Scientist: The target is a bacterial HNH endonuclease: MKPFDCDICKQKIQIQDAIVRWHFEKEKKIIDNLQIVHNKLPCNAKGEGEYFNRQLPLNFIYKNMPEFIYYLNRFNLSKKMIKDFVHRIEKDRSYIRRYNVNKKIVKKMIILMEGLE

The starting nanobody, numbered sequentially along its chain, is: QVQLQESGGGLVQAGGSLRLSCAASGGTSFGYQMAWFRQAPGKAREFAAGIRSYDGITDYEDSVKGRFTISRDNAKNTMYLQMNSLKPEDTAVYYCAALDGFTSPPDRGAKDYDYWGKGTQVTVSS

This is the structural model for those sequences.
Amino acid sequence: MKPFDCDICKQKIQIQDAIVRWHFEKEKKIIDNLQIVHNKLPCNAKGEGEYFNRQLPLNFIYKNMPEFIYYLNRFNLSKKMIKDFVHRIEKDRSYIRRYNVNKKIVKKMIILMEGLE
Amino acid sequence: QVQLQESGGGLVQAGGSLRLSCAASGGTSFGYQMAWFRQAPGKAREFAAGIRSYDGITDYEDSVKGRFTISRDNAKNTMYLQMNSLKPEDTAVYYCAALDGFTSPPDRGAKDYDYWGKGTQVTVSS
């Protein structure tokens, strides 16, 4: 189990205690401000006006990484931010072997990540 | 873009049953929080039932609890609403709604859902 640093308190989080959260801008259909935080107050406070209006458990994302990366790209999170998120979660490409359930999505993810080299 | 298509509405006598379906296409299957809303004539659209697809947690408005059952078939990317013991006050247009990810607690507010179907009419005669 690899620890991660919480984007709010800067302390280590275990994967089962973490959420990934983001802002989904409905009018422009874009995603911004992707964060990894503790799934507890104060770290998971949604911000003014509930700005962080979307979230998923990190362990669910880890099991479904290719689908999540496809989602982030579809809603225009920058390729640099997607790459940084992937590197933060996976230091190698082991997720490709684990998540080869939907080969079309995995193939799109591989092309996206290789295009960011 | 996620597209939602409802089906299964119709005319039914009080005490009867209907099963609504909502097929989702054009998006990913992970992380959806899906719900049924309904709108009776002259009233605001209101939450009826919701489900989080990743863990199956459900939520029901009090007026339908025990009579309606929400479920999802993730392989078919389809949500269902089994409606039993129908009453005339259940007459409404029923809308399927979805959002990517989830809220915590599950959100009952229509404004927080990103994707909507066109609706299906349910009419319960006395």

Where does it sit?

Colleague: Across the target's strands and a helical surface. Its CDR1 Phe30 rests on target Leu56, Phe60, Glu67, Phe68 and Tyr71, while CDR3 pairs backbones with target Gln55 and forms salt bridges to target arginines. All structures and binding outcomes here are predictions, with no affinity measurements behind them. Each variant is compared with the baseline, the best design so far.

Scientist: What does Phe30Arg/Tyr54Leu/Lys111Phe do to the nanobody?

Colleague: It is predicted to be harmful. Phe30 lies on a largely hydrophobic patch, where charged arginine may fit poorly, and CDR2's Tyr54 covers target Pro57 and Phe60. The variant has no reliable placement, so its new contacts are unknown.

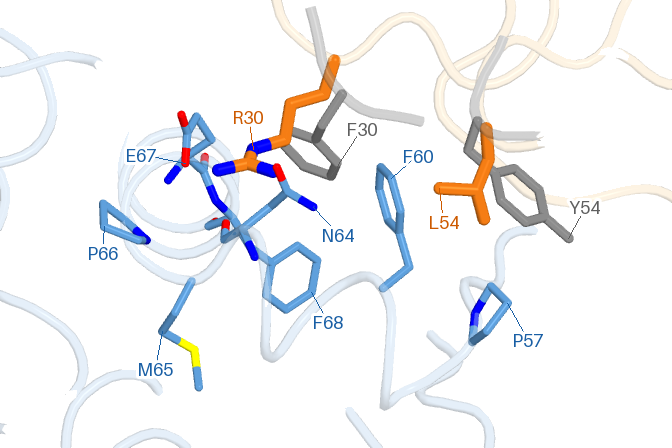
Phe30Arg/Tyr54Leu overlaid on the baseline pose near target Pro57, Phe60 and Phe68, with old side chains gray, new ones orange and target residues blue. The close-ups each come from a single predicted structure, whose polar contacts are dashed; the text counts only contacts that most of the models share.

Scientist: And Tyr54Phe/Gly101Asn/Thr103Ser?

Colleague: The calculation disfavors it. Position 54 loses only a hydroxyl, and the CDR3 residues replaced merely graze the target. The old contacts don't explain why the docking becomes uncertain.

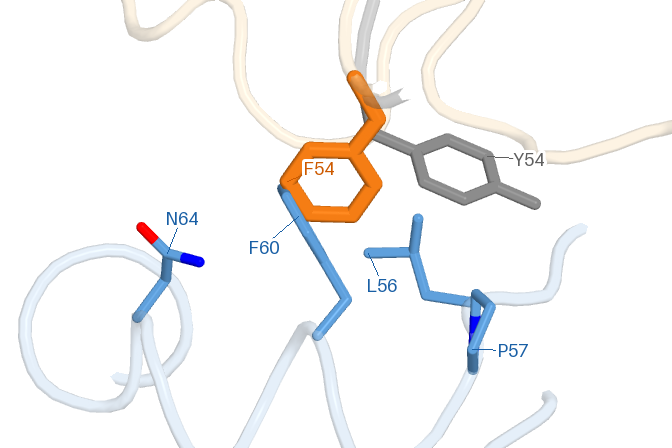
Tyr54Phe overlaid on the baseline pose near target Pro57 and Phe60.

Scientist: What about Phe30Ile/Tyr54Leu/Thr103Val?

Colleague: That is computed to be unfavorable, with no dependable pose. The rings contacting target Phe60 both become smaller aliphatic groups, but no single replacement can be blamed.

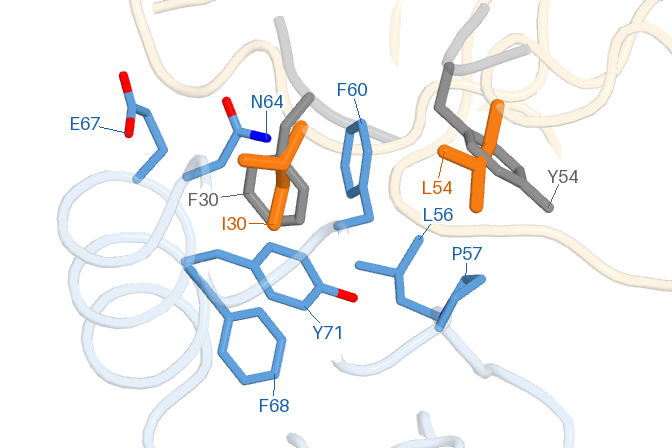
Phe30Ile/Tyr54Leu near target Leu56, Pro57 and Phe60.

Scientist: Tyr54Trp/Lys111Glu/Asp112Glu?

Colleague: It is predicted to be deleterious, and its placement is unresolved. Tryptophan could crowd target Pro57 and Phe60; the CDR3 replacements alter residues that only brush target Lys26.

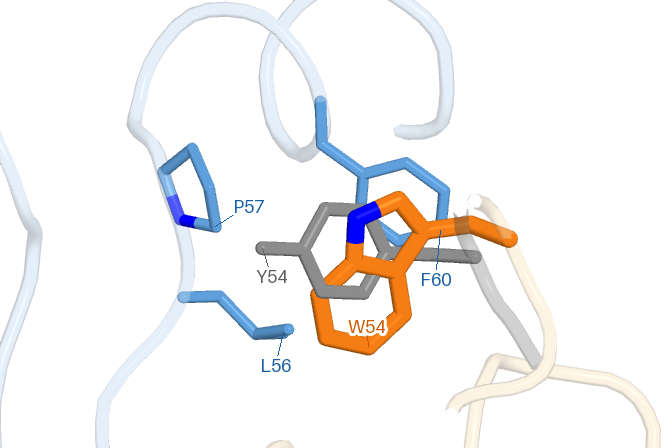
Tyr54Trp overlaid on the baseline pose near target Pro57 and Phe60.

Scientist: How does Gly31Ala/Asp100Pro/Asp114Lys fare?

Colleague: It is disfavored by the calculation. In the baseline, Asp100 forms a salt bridge with target Arg74, and Asp114 with target Arg54. No trustworthy pose emerges, but proline may strain CDR3 and lysine may repel the arginine.

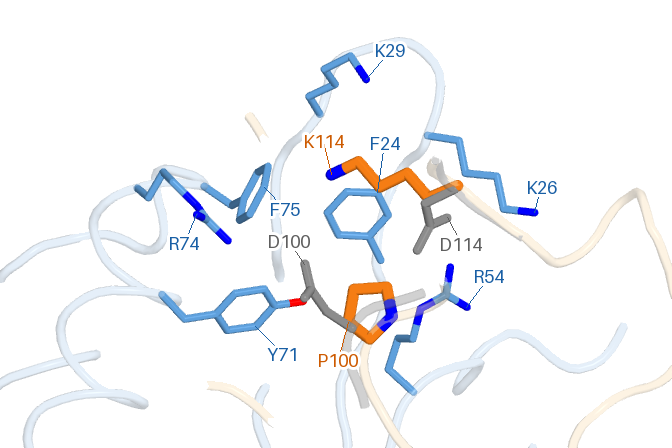
Asp100Pro/Asp114Lys overlaid on the baseline pose near target Arg54 and Arg74.

Scientist: And Phe30Ile/Phe102Tyr/Pro105Phe?

Colleague: This is predicted to be helpful and becomes the baseline. Ile30 keeps target Leu56, Glu67 and Phe68 but gives up Phe60 and Tyr71. Tyr102 preserves the backbone hydrogen bond to target Gln55, and position 105 has no lasting contact either way. Nanobody Asp114 gains a salt bridge to target Lys26, while Ser104 loses a backbone bond to target Lys46. The credit belongs to the whole set.

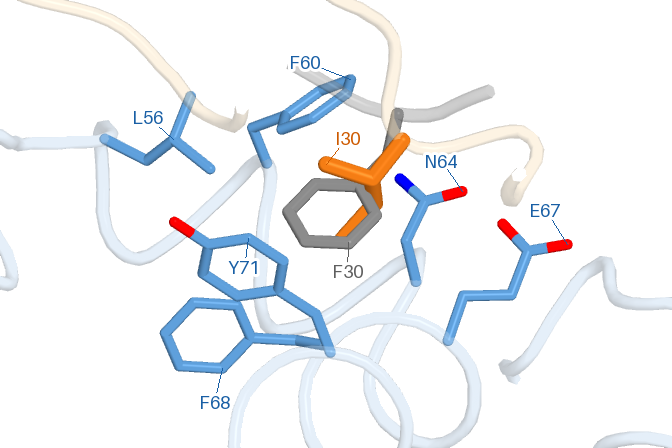
Phe30Ile near target Leu56, Glu67 and Phe68.

Scientist: From there, Ile30Phe/Leu99Phe/Tyr102Leu?

Colleague: It is computed to be strongly unfavorable, without a credible pose. Leu99 lies against target Arg54 and Tyr102 against target Leu56, so reshaping both may unsettle CDR3 along that strand.

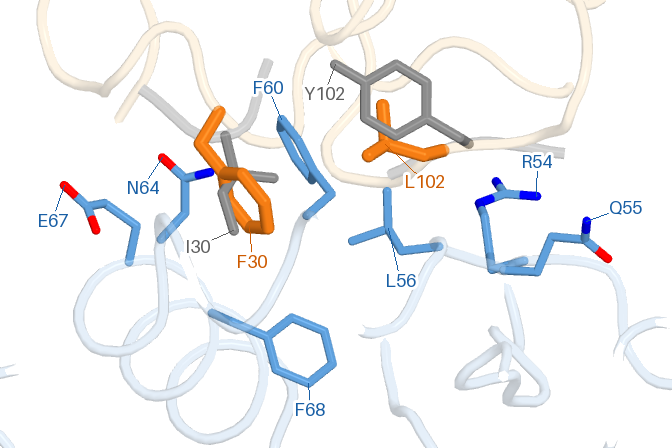
Ile30Phe/Tyr102Leu near target Gln55, Leu56 and Phe68.

Scientist: What about Ile30Phe/Tyr54Phe/Tyr102Phe?

Colleague: The calculation strongly disfavors it. All these positions touch target Leu56 in the baseline. Phenylalanine seems chemically reasonable there, yet the docking turns uncertain, which the old contacts don't account for.

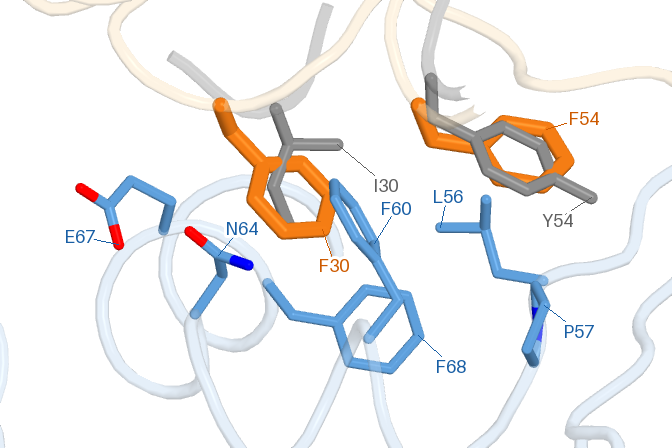
Ile30Phe/Tyr54Phe near target Leu56, Pro57 and Phe60.

Scientist: Ile30Phe/Tyr102Arg/Asp112Glu?

Colleague: That is predicted to be harmful, with no settled placement. Arginine might put a charge beside hydrophobic target Leu56, and replacing Asp112 could disturb its backbone bond to target Lys26.

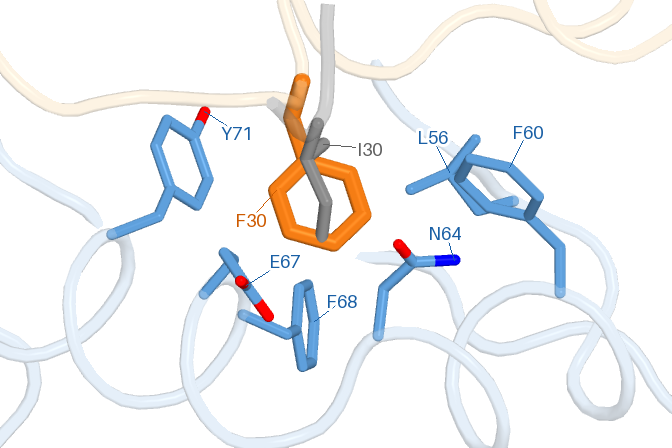
Ile30Phe near target Leu56, Phe60 and Phe68.

Scientist: And Ile30Val/Tyr54Trp/Asp112Gly?

Colleague: It is predicted to be highly deleterious. Valine offers less surface to target Leu56 and Phe68, tryptophan adds bulk by target Pro57, and glycine may loosen CDR3. Without a reliable pose, these remain possibilities.

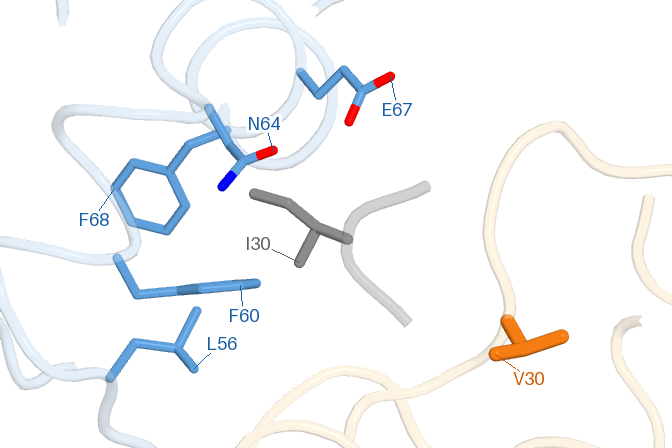
Ile30Val overlaid on the baseline pose near target Leu56 and Phe68.

Scientist: What of Gly101Asp/Ser104Tyr/Tyr113Asn, all in CDR3?

Colleague: It is computed to be unfavorable, and its position on the target is unclear. Gly101 skims target Trp22, perhaps leaving little room for aspartate, and tyrosine may not reproduce Ser104's hydrogen bond to target Lys46.

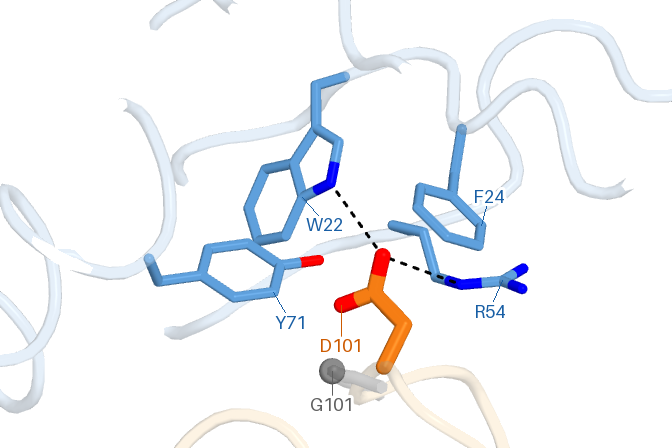
Gly101Asp near target Trp22, Phe24 and Arg54.

Scientist: Ile30Phe/Tyr102Gln/Phe105Pro?

Colleague: The calculation disfavors it. Phe30 meets the same target residues as Ile30, and Pro105 just grazes target Lys46, where Ser104 regains its backbone bond. Gln102 keeps the backbone pairing with target Gln55 but trades packing on Leu56 for Gln55. These modest differences don't identify a cause.

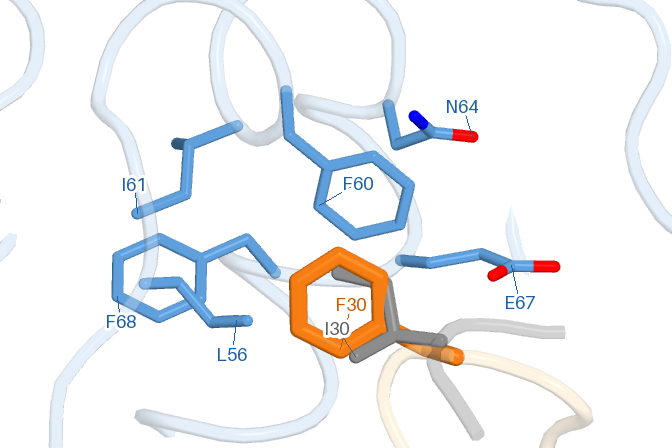
Ile30Phe near target Leu56, Glu67 and Phe68.

Scientist: How about Tyr102Trp/Phe105Tyr/Asp114Asn?

Colleague: It is predicted to be harmful, with no convincing pose. Neutral asparagine cannot form Asp114's salt bridge to target Lys26, and tryptophan may be too bulky beside target Leu56.

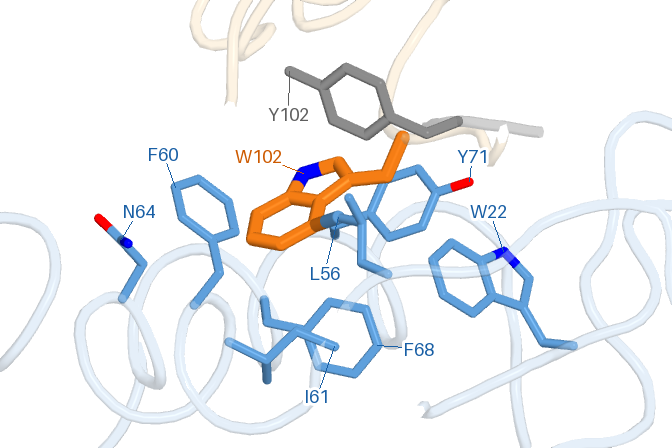
Tyr102Trp near target Trp22, Leu56 and Phe60.

Scientist: And Ile30Gln/Leu99Ile/Gly101Met?

Colleague: That is computed to be very unfavorable, leaving the placement in doubt. Glutamine puts a polar group where Ile30 meets target Leu56 and Phe68. Branched isoleucine near target Arg54 and methionine near target Trp22 could also distort CDR3.

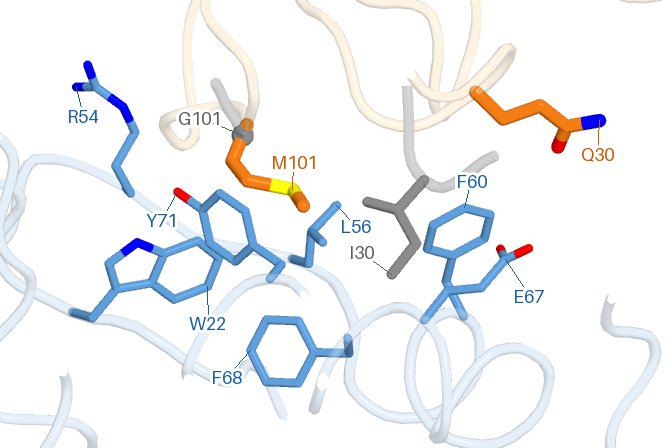
Ile30Gln/Gly101Met overlaid on the baseline pose near target Trp22, Leu56 and Phe68.

Scientist: Ser29Met/Ile30Phe/Tyr102Phe?

Colleague: It is predicted to be deleterious. Nanobody Ser29 only brushes target Glu67, and the other replacements restore starting residues, so the contacts offer little explanation for the uncertain docking.

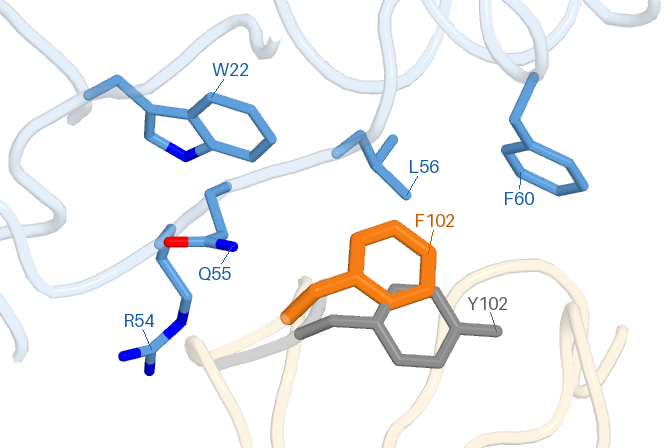
Tyr102Phe near target Gln55, Leu56 and Phe60.

Scientist: What does Thr28Asn/Tyr54Ile/Asp100Met do?

Colleague: It is predicted to be beneficial and is carried forward, with a shifted pose. Asp100 touched target Tyr71 and made a backbone bond to Arg54; Met100 nestles among target Leu56, Glu67, Phe68 and Tyr71, while Ile30 leaves Glu67 and Phe68. A flexible, nonpolar chain plausibly suits that aromatic surface. Where Thr28 made only glancing contact, Asn28 lies on target Phe60 and hydrogen-bonds to Asn64 and, through backbone, Glu67. Nanobody Tyr32 also bonds to that glutamate. Ile54 retains only target Pro57. No variant separates these contributions.

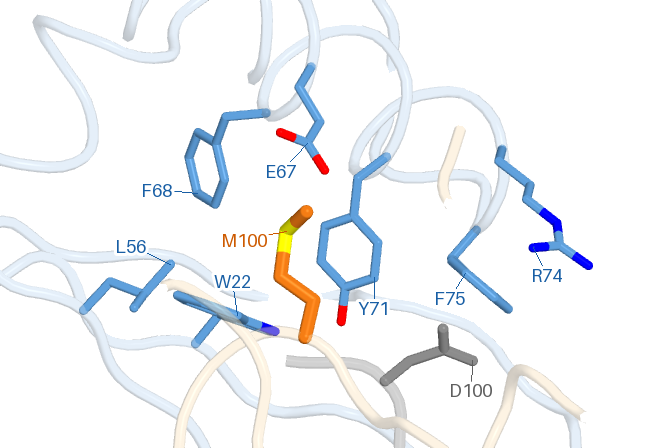
Asp100Met near target Leu56, Phe68 and Tyr71.

Scientist: Then Ile30Glu/Tyr102Ser/Ala110Pro?

Colleague: The calculation favors it, making it the baseline. Glu30 rests on target Phe60, as Ile30 does after the shift. Ser102 drops the packing on target Leu56 but keeps the Gln55 backbone bond, which needs no large side chain. Position 110 stays out of steady contact, though proline might stiffen CDR3. Nanobody Ile54 gains target Leu56 and Phe60, and Asp107 gains a salt bridge to target Lys26.

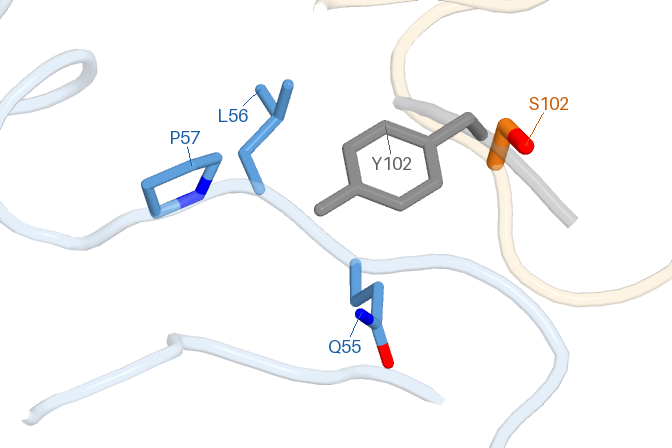
Tyr102Ser near target Gln55, Leu56 and Pro57.

Scientist: And Gly27Tyr/Asn28Pro/Ser53Leu?

Colleague: It is predicted to be very harmful. Pro28 loses Asn28's contacts with target Phe60, Asn64 and Glu67, plausibly because proline has neither a side-chain amide nor a backbone NH. Tyr27 still only skims target Glu67, and nanobody Leu53 loses Ser53's light touch on target Leu56. CDR3 gains backbone bonds, but the Asp107 salt bridge disappears, as does nanobody Gln1's bond to target Arg74.

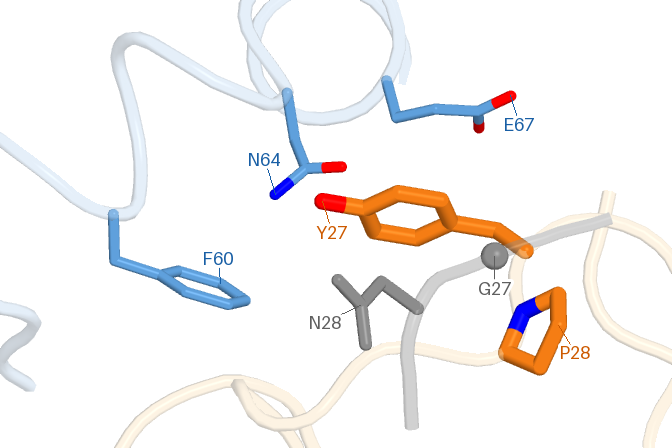
Asn28Pro/Gly27Tyr near target Phe60, Asn64 and Glu67.

Scientist: Which design comes out best overall?

Colleague: The one carrying Thr28Asn/Phe30Glu/Tyr54Ile/Asp100Met/Phe102Ser/Pro105Phe/Ala110Pro. It is computed to be far more favorable than the start, with a confidently modelled interface.

Its sequence is: QVQLQESGGGLVQAGGSLRLSCAASGGNSEGYQMAWFRQAPGKAREFAAGIRSIDGITDYEDSVKGRFTISRDNAKNTMYLQMNSLKPEDTAVYYCAALMGSTSFPDRGPKDYDYWGKGTQVTVSS

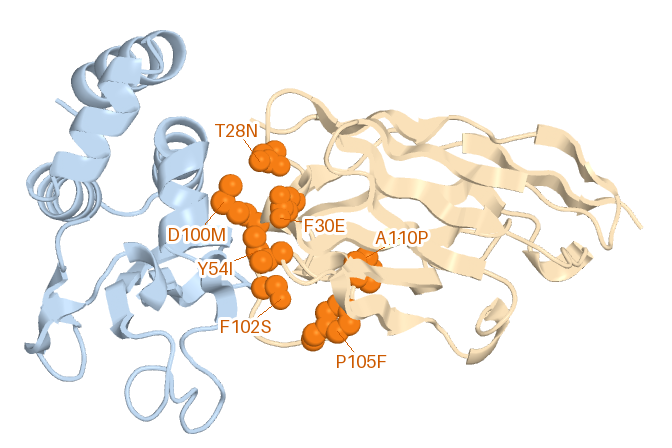
The final complex, with the target pale blue, the nanobody pale orange and side chains differing from the start as orange spheres.

Scientist: So what does this target want from a binder?

Colleague: The predictions favor a nonpolar center with polar anchors around it. Nanobody Met100 covers target Trp22, Leu56, Phe68 and Tyr71, Ile54 covers target Leu56, Pro57 and Phe60, and Leu99 leans on target Arg54. Hydrogen-bonding side chains, Asn28 and Tyr32, engage target Asn64 and Glu67, while Gln1 and Tyr115 hold target Arg74. Position 102 supplies a backbone bond to target Gln55, for which serine suffices. Acidic Asp107 and Asp112 pair with target Lys26, and Asp114 with target Lys29.

The predictions argue against proline at nanobody position 28, replacing Gly101, tryptophan at 54 or 102, and removing the acid at 114. Every replacement comes bundled with others, so these preferences are inferences, and they can depend on the pose: position 30 starts on the hydrophobic patch, yet accepts glutamate once Met100 occupies it.